The starting design, a 94-residue minibinder, is modelled with its third and fourth helices and their connecting loop against a bacterial MmcQ/YjbR family DNA-binding protein.

Target: MELEVDPEVVARLGAICAALPAVVEEDAWIGTRWRVRGRTFAHVLPIRDGRPPSYAQAAGVEGSAVVLTFRITEQERDLFTRLGPPYWAIRWGRDVGGLVLGDAPAAELDWTEIAELVTESYRLLAPKRLAAAVDFDPGAISGRMHR

Starting design: MRRRRGFETEEERERFEEFLRKALEKVREFAEAYKNNNDVRRMAEITKELNRILKEFGLRGGFTPEQLLKLVKDADDLGFPYSDIMDYVYDALR

A model of the two together, with the target as the first chain:
């Protein structure tokens, strides 16, 4: 069975990312990525039968699952590591955070959290002028209630 | 089906590891040729060498230099090892 990313998941990620300045959506070597000025800030891909192996190992996936990756700070890497599944983090020359989406229907995913994660990744990577134009609540994560 | 990533025999595992060693040498040489001077002639030569390695290991298909460059740039952008790329290639082309 060959797992693919649900087209609706890709479309919803695309809508979130397209709302950010100067974003380009591209096919990656596996899955779909979103870039600002040539730097990938979000990437959704299928892990199939433990491949790619570095993703599977980092995500704790022994078989198949869809994962989302994004860039994080060192502090966030420590946090994601302590939280555990479905969160994961690793340092591949850069601090990378991840979320195992599994095979859940797009409607069941926490799109508020996903939007916050990819937007903060964008802010880390984008030129300062573009990042400053993005209004995002620092420290926001899935389930924050003050908004 | 093939949900396990193990090899069926020790011989198959050794064959994959030898492929990986040879292929990675060429991918690293390619990446260096690009990064140092965007040496298109050298990059094309290395691509041909990689394609000969693919054929040696019974894999169908091959790369253009543009395809290989895209893979190298993707790995560098995302920050993960070239070995993931070559693992994927081996599995996809065998």

On helix 3, D74 forms a salt bridge with target R33, D77 with target R33 and R35, and L78 rests on target T40 and H43. The loop residue F80 lies among target W29, Y55 and W92, while helix 4 runs past target W29 and the stretch from R51 to S54. All structures and effects on binding described here come from computation rather than experiment. Every substitution is in the binder, and each variant is built on and compared with the incumbent, the best design so far.

## Variant 1: helix 4

D84->L/D87->E/Y88->D alters an aspartate hydrogen-bonded to target S54, another paired with target R51, and a tyrosine against target W29 and I30. Under this variant, interaction with the target is predicted to be strongly disfavoured. No reliable pose emerges. Leucine cannot make the hydrogen bonds of D84, which may contribute.

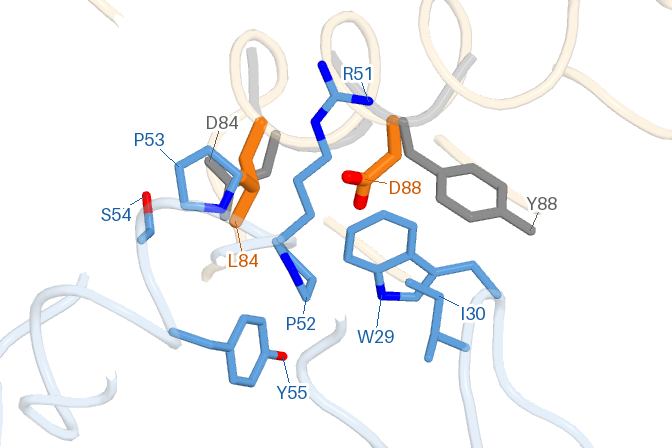
D84->L and Y88->D, laid onto the earlier pose near target W29, I30 and S54, with old side chains gray, new ones orange and target residues blue. Here and below, any dashes link polar atoms that lie close in one sampled model; the text counts only contacts that most of the models share.

## Variant 2: positions 5, 71 and 88

In R5->V/L71->W/Y88->T, the arginine sits near the like-charged target R51, the leucine grazes target W29, and the tyrosine covers W29 and I30. Against the target, the combination makes for a much better predicted binder and becomes the incumbent. W71 and D74 now lie against target W29, which T88 only brushes, and D77 gains a backbone hydrogen bond with target R94. Reduced repulsion and aromatic packing are both plausible causes.

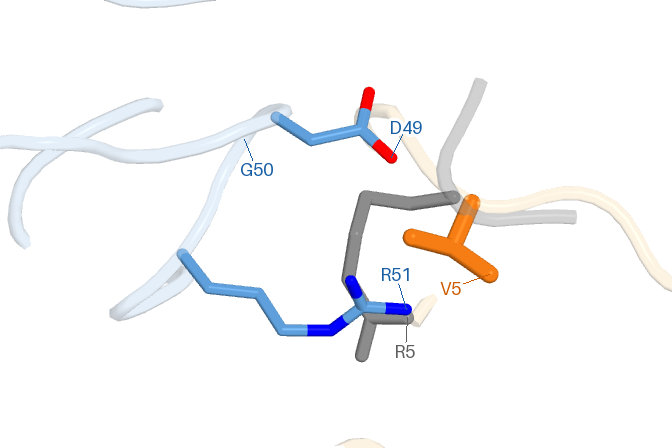
R5->V beside target D49, G50 and R51.

## Variant 3: the C-terminus

D91->A/R94->K replaces a salt-bridge partner of target R51 and a binder arginine close to that same residue. In summary, this is a predicted improvement, and both substitutions are kept. A91 still touches target R51, while K94 has no lasting contact. The salt bridge appears dispensable, perhaps because nearby repulsion also eases.

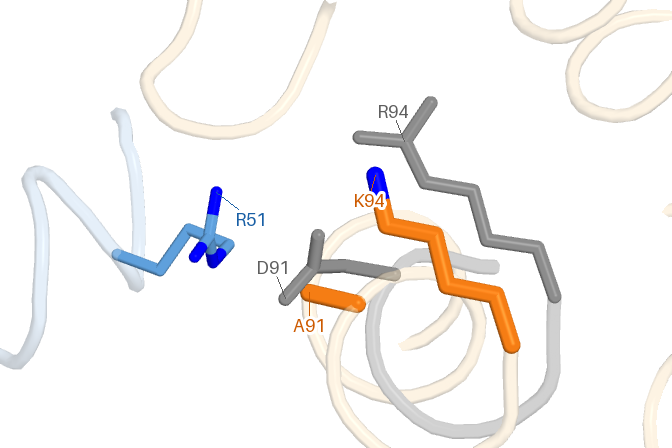
D91->A and R94->K with target R51.

## Variant 4: positions 79 and 87

G79->F/D87->E changes a loop glycine that skims target W92 and an aspartate resting on target P53. For the complex, this is predicted to be a strongly affinity-reducing change. F79 reaches target W92 and R94, and E87 stays on P53, but F80 leaves W92 and D77 loses its backbone bond with R94. Adjacent phenylalanines may compete for room, or the longer glutamate may fit poorly.

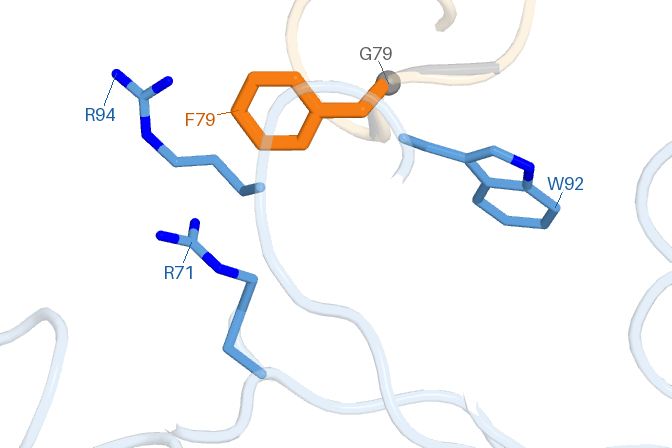
G79->F near target R71, W92 and R94.

## Variant 5: the connecting loop

G79->F/F80->I changes the same glycine along with the phenylalanine among target W29, Y55 and W92. Interaction is predicted to be favoured, and this variant becomes the incumbent. F79 meets target W92 and R94 while I80 retains the old partners of F80, although the D77 backbone bond and the contact of P81 with target S54 disappear. G79->F is therefore not harmful in every setting, and a smaller neighbour may make room for its ring.

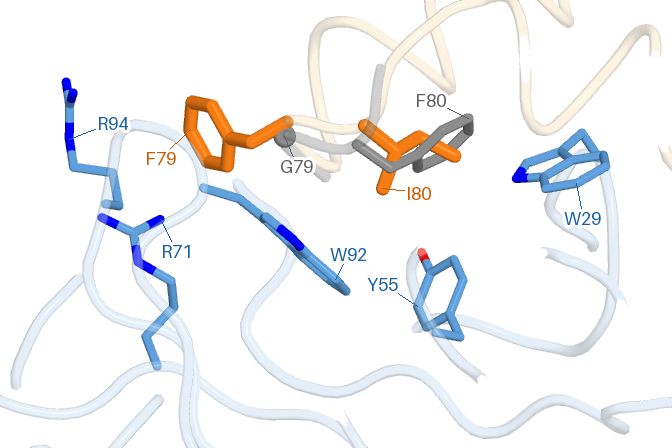
F80->I and G79->F among target W29, Y55, W92 and R94.

## Variant 6: positions 5 and 79

V5->R/F79->G restores starting residues where valine makes a backbone hydrogen bond with target R51 and phenylalanine covers target W92 and R94. The pair makes for a much worse predicted binder. R5 holds no stable contact and G79 scarcely reaches the target. D76 and D77 gain backbone bonds with target R94, but these apparently cannot offset the losses.

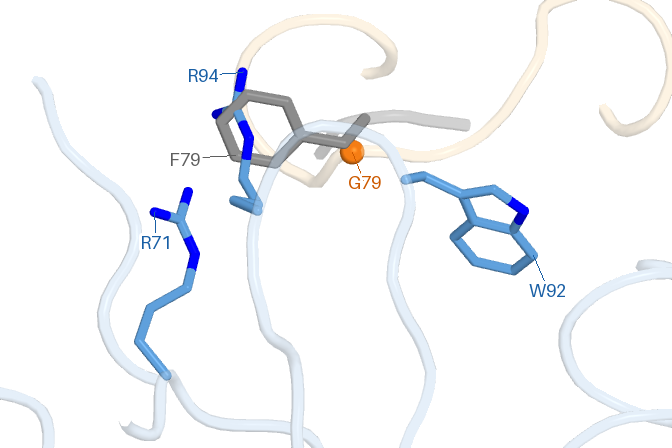
F79->G near target R71, W92 and R94.

## Variant 7: positions 79 and 84

F79->I/D84->W replaces the ring on target W92 and R94, and the aspartate that lies against target W29, P52 and P53 while bonding to S54. The computed result is a large setback, with no dependable pose. Tryptophan is probably too bulky for this polar site, though the isoleucine may also matter.

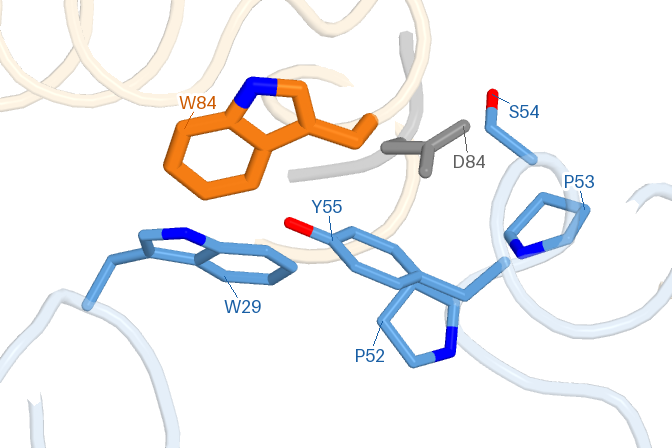
D84->W beside target W29, P52, P53 and S54.

## Variant 8: positions 77, 84 and 85

In D77->Q/D84->R/I85->F, the old residues respectively engage target R33 and T40, bond to target S54, and rest on target W29. The variant is predicted to reduce affinity sharply, and the binder cannot be placed with confidence. Removing acids and adding an arginine probably suits this arginine-rich surface poorly.

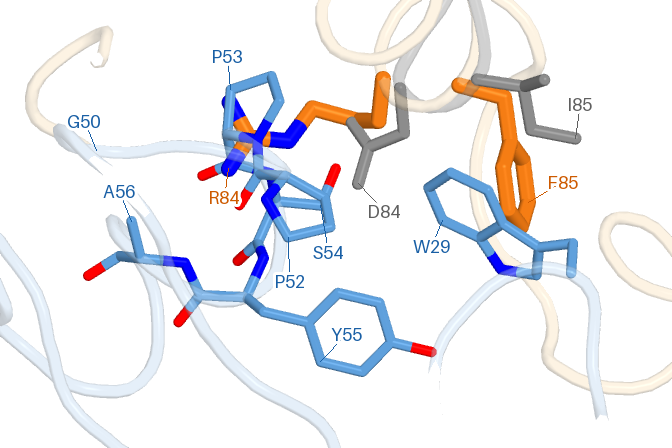
D84->R and I85->F, laid onto the earlier pose near target W29, P53 and S54.

## Variant 9: positions 70 and 85

K70->D/I85->L changes a lysine that bonds to the backbone of target D27 despite lying near target R33, and the isoleucine on target W29. Interaction is expected to be strongly disfavoured. L85 stays on W29, but D70 finds no stable partner and D77 loses its salt bridge with R33. An acid might seem a good match for R33, yet it cannot donate the lysine's hydrogen bond and may be repelled by D27.

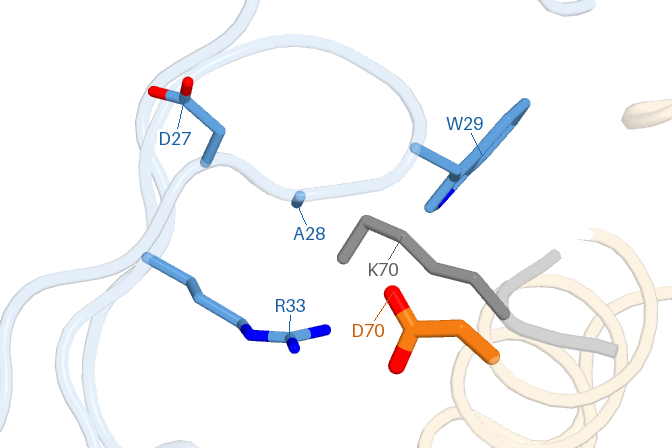
K70->D near target D27 and R33.

## Variant 10: positions 80 and 85

I80->A/I85->M replaces isoleucines that both touch target W29, the first also reaching Y55 and W92. This makes for a far weaker predicted binder. M85 remains on W29 and P81 regains target S54, but A80 loses W92 and V5 loses its bond with target R51. Alanine probably underfills the aromatic pocket.

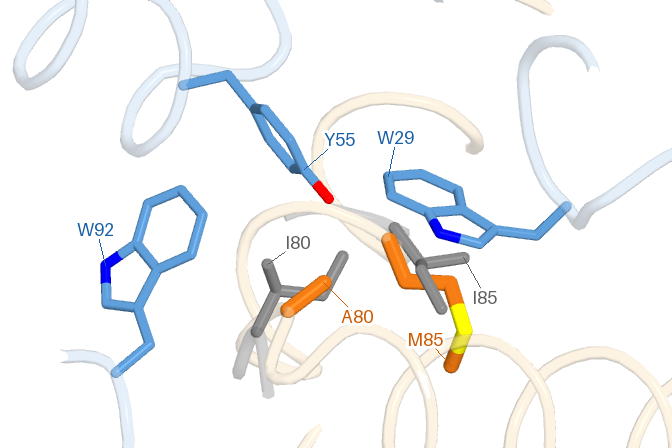
I80->A and I85->M among target W29, Y55 and W92.

## Variant 11: positions 4, 79 and 80

R4->L/F79->D/I80->Q changes an arginine without stable contacts and the hydrophobic pair around target W92. Overall, it is a predicted setback. L4 grazes target R51, D79 meets target W92 and G93, and Q80 loses target W29. D77 switches from target R33 to R71, and L78 leaves target T40 and H43 for R71 and W92. Polar loop residues seem to shift the interface into a poorer arrangement.

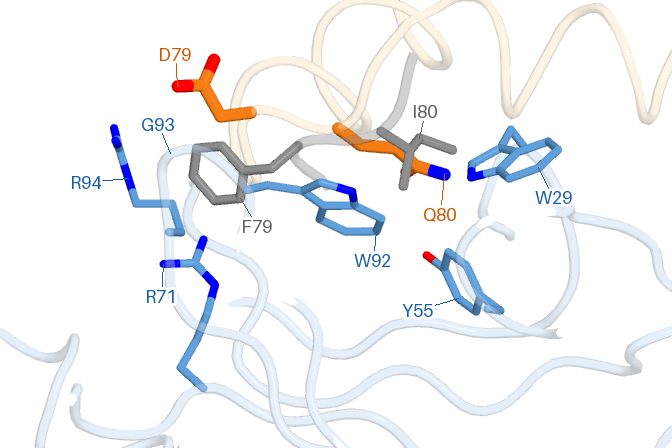
F79->D and I80->Q near target W29, Y55, R71 and W92.

## Variant 12: positions 74 and 79

In D74->E/F79->D, the aspartate lies against target A28 and W29, bonds to the W29 backbone and pairs with R33, while the phenylalanine covers target W92 and R94. Affinity is predicted to fall steeply. E74 merely touches target R33, D79 only G93, and V5 loses its backbone bond. Glutamate preserves the charge but seems too long for the aspartate's geometry, and the lost ring may add to the cost.

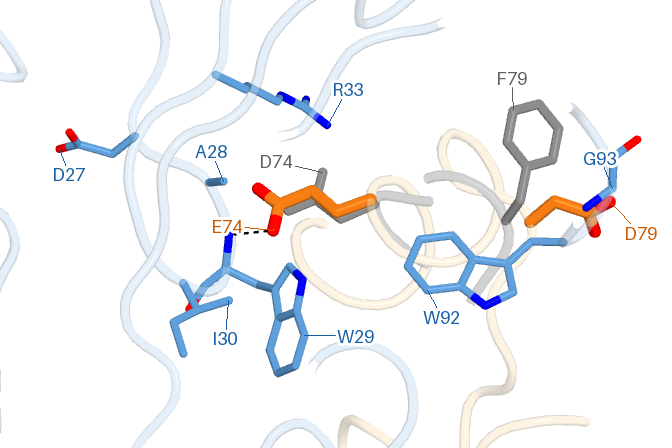
D74->E and F79->D near target W29, R33, W92 and G93.

## Variant 13: positions 78 and 85

L78->I/I85->M alters the leucine on target T40 and H43 and the isoleucine on target W29. Under this variant, interaction is predicted to be heavily disfavoured, and no credible pose is found. Contacts cannot explain the result, although isoleucine's branching near the backbone may fit poorly at position 78.

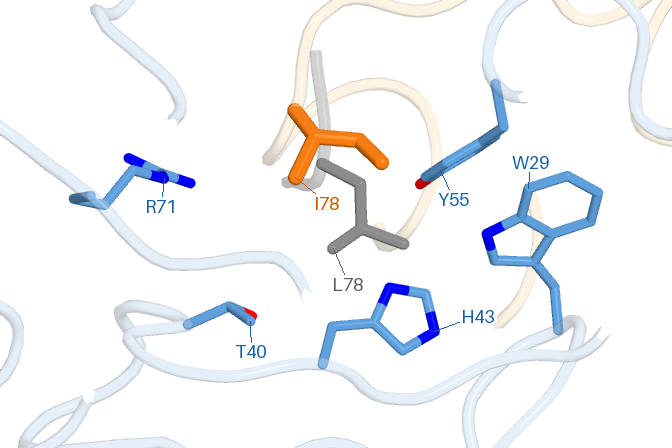
L78->I near target T40 and H43.

## Variant 14: positions 70, 79 and 85

K70->E/F79->L/I85->T replaces residues that contact, in turn, the target D27 backbone, target W92 and R94, and target W29. Together they make for a much poorer predicted binder. L79 keeps its partners and adds target R71, and T85 stays on W29, but E70 makes no lasting contact. As in variant 9, the missing lysine bond is a candidate cause, though position 85 changes in both.

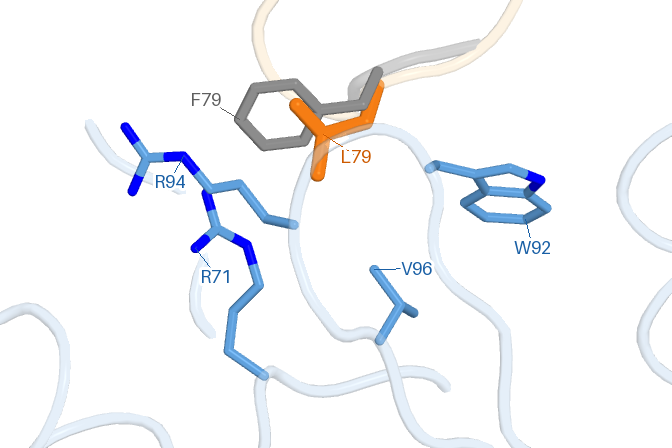
F79->L among target R71, W92 and R94.

## Variant 15: positions 7 and 91

F7->N/A91->G changes a phenylalanine that brushes target R51 and an alanine resting against it. The computed effect is roughly neutral, and the incumbent stands. N7 loses contact and G91 only grazes R51, while D87 gains a backbone bond with R51 as V5 loses one. F79 also reaches target G93. This edge of the interface appears able to exchange contacts at little cost.

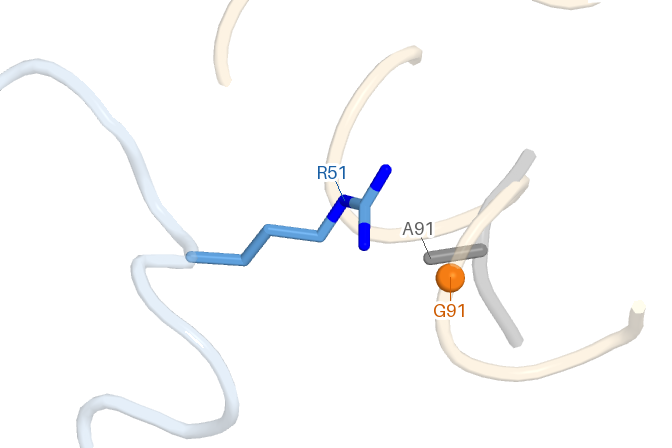
A91->G beside target R51.

## Variant 16: positions 54, 79 and 91

L54->M/F79->G/A91->D changes a helix 2 leucine with no stable target contact, the ring on target W92 and R94, and the alanine on target R51. This is predicted to be a strongly affinity-reducing change. M54 remains uninvolved, G79 makes a backbone bond with target G93, and D91 regains its R51 salt bridge but approaches the like-charged target E2. D74 loses its bond to the target W29 backbone. As in variant 6, backbone bonding seems a poor replacement for the ring.

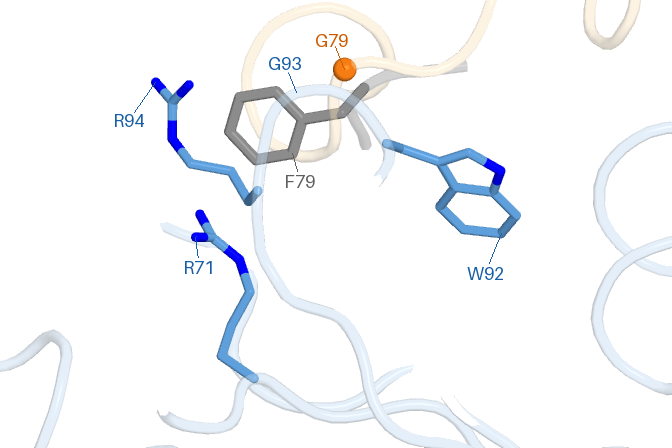
F79->G near target W92, G93 and R94.

## The resulting design

The best design overall is variant 5, which carries R5->V/L71->W/G79->F/F80->I/Y88->T/D91->A/R94->K. Its interface is confidently modelled, and its predicted binding is far better than that of the starting design.

Final design: MRRRVGFETEEERERFEEFLRKALEKVREFAEAYKNNNDVRRMAEITKELNRILKEFGLRGGFTPEQLLKWVKDADDLFIPYSDIMDTVYAALK

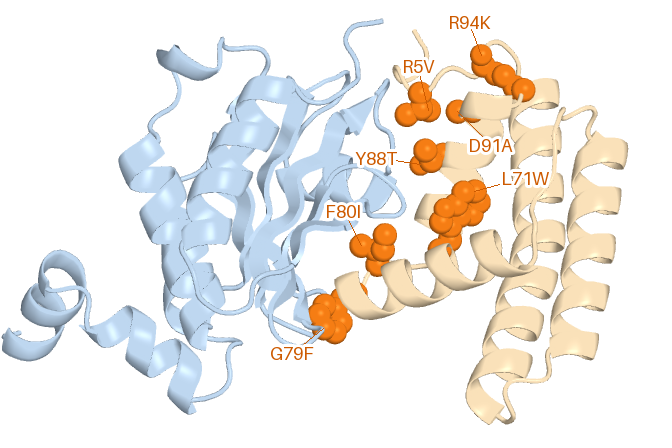
The whole final complex, with the target pale blue, the binder pale orange and side chains that differ from the start as orange spheres.

Because every variant combines substitutions, preferences at single positions remain inferences. The predictions favour hydrophobic cover for the target's aromatic residues: binder W71, I80 and I85 around target W29, and F79 on target W92 and R94, with a medium-sized aliphatic side chain at 80 beside it. Leucine is favoured at 78, against target T40 and H43.

Around this core, the predictions favour short acids at binder positions 74 and 77 for target R33, aspartate at 84 for target S54, and lysine at 70 for the target D27 backbone. Near target R51, they favour keeping binder D87, with uncharged residues at 5 and 91. They count against acids at 70, glycine or polar residues in place of the hydrophobic pair at 79 and 80, and larger side chains at 84. Even conservative exchanges such as D74->E, L78->I and D87->E appear only in variants predicted to bind far worse.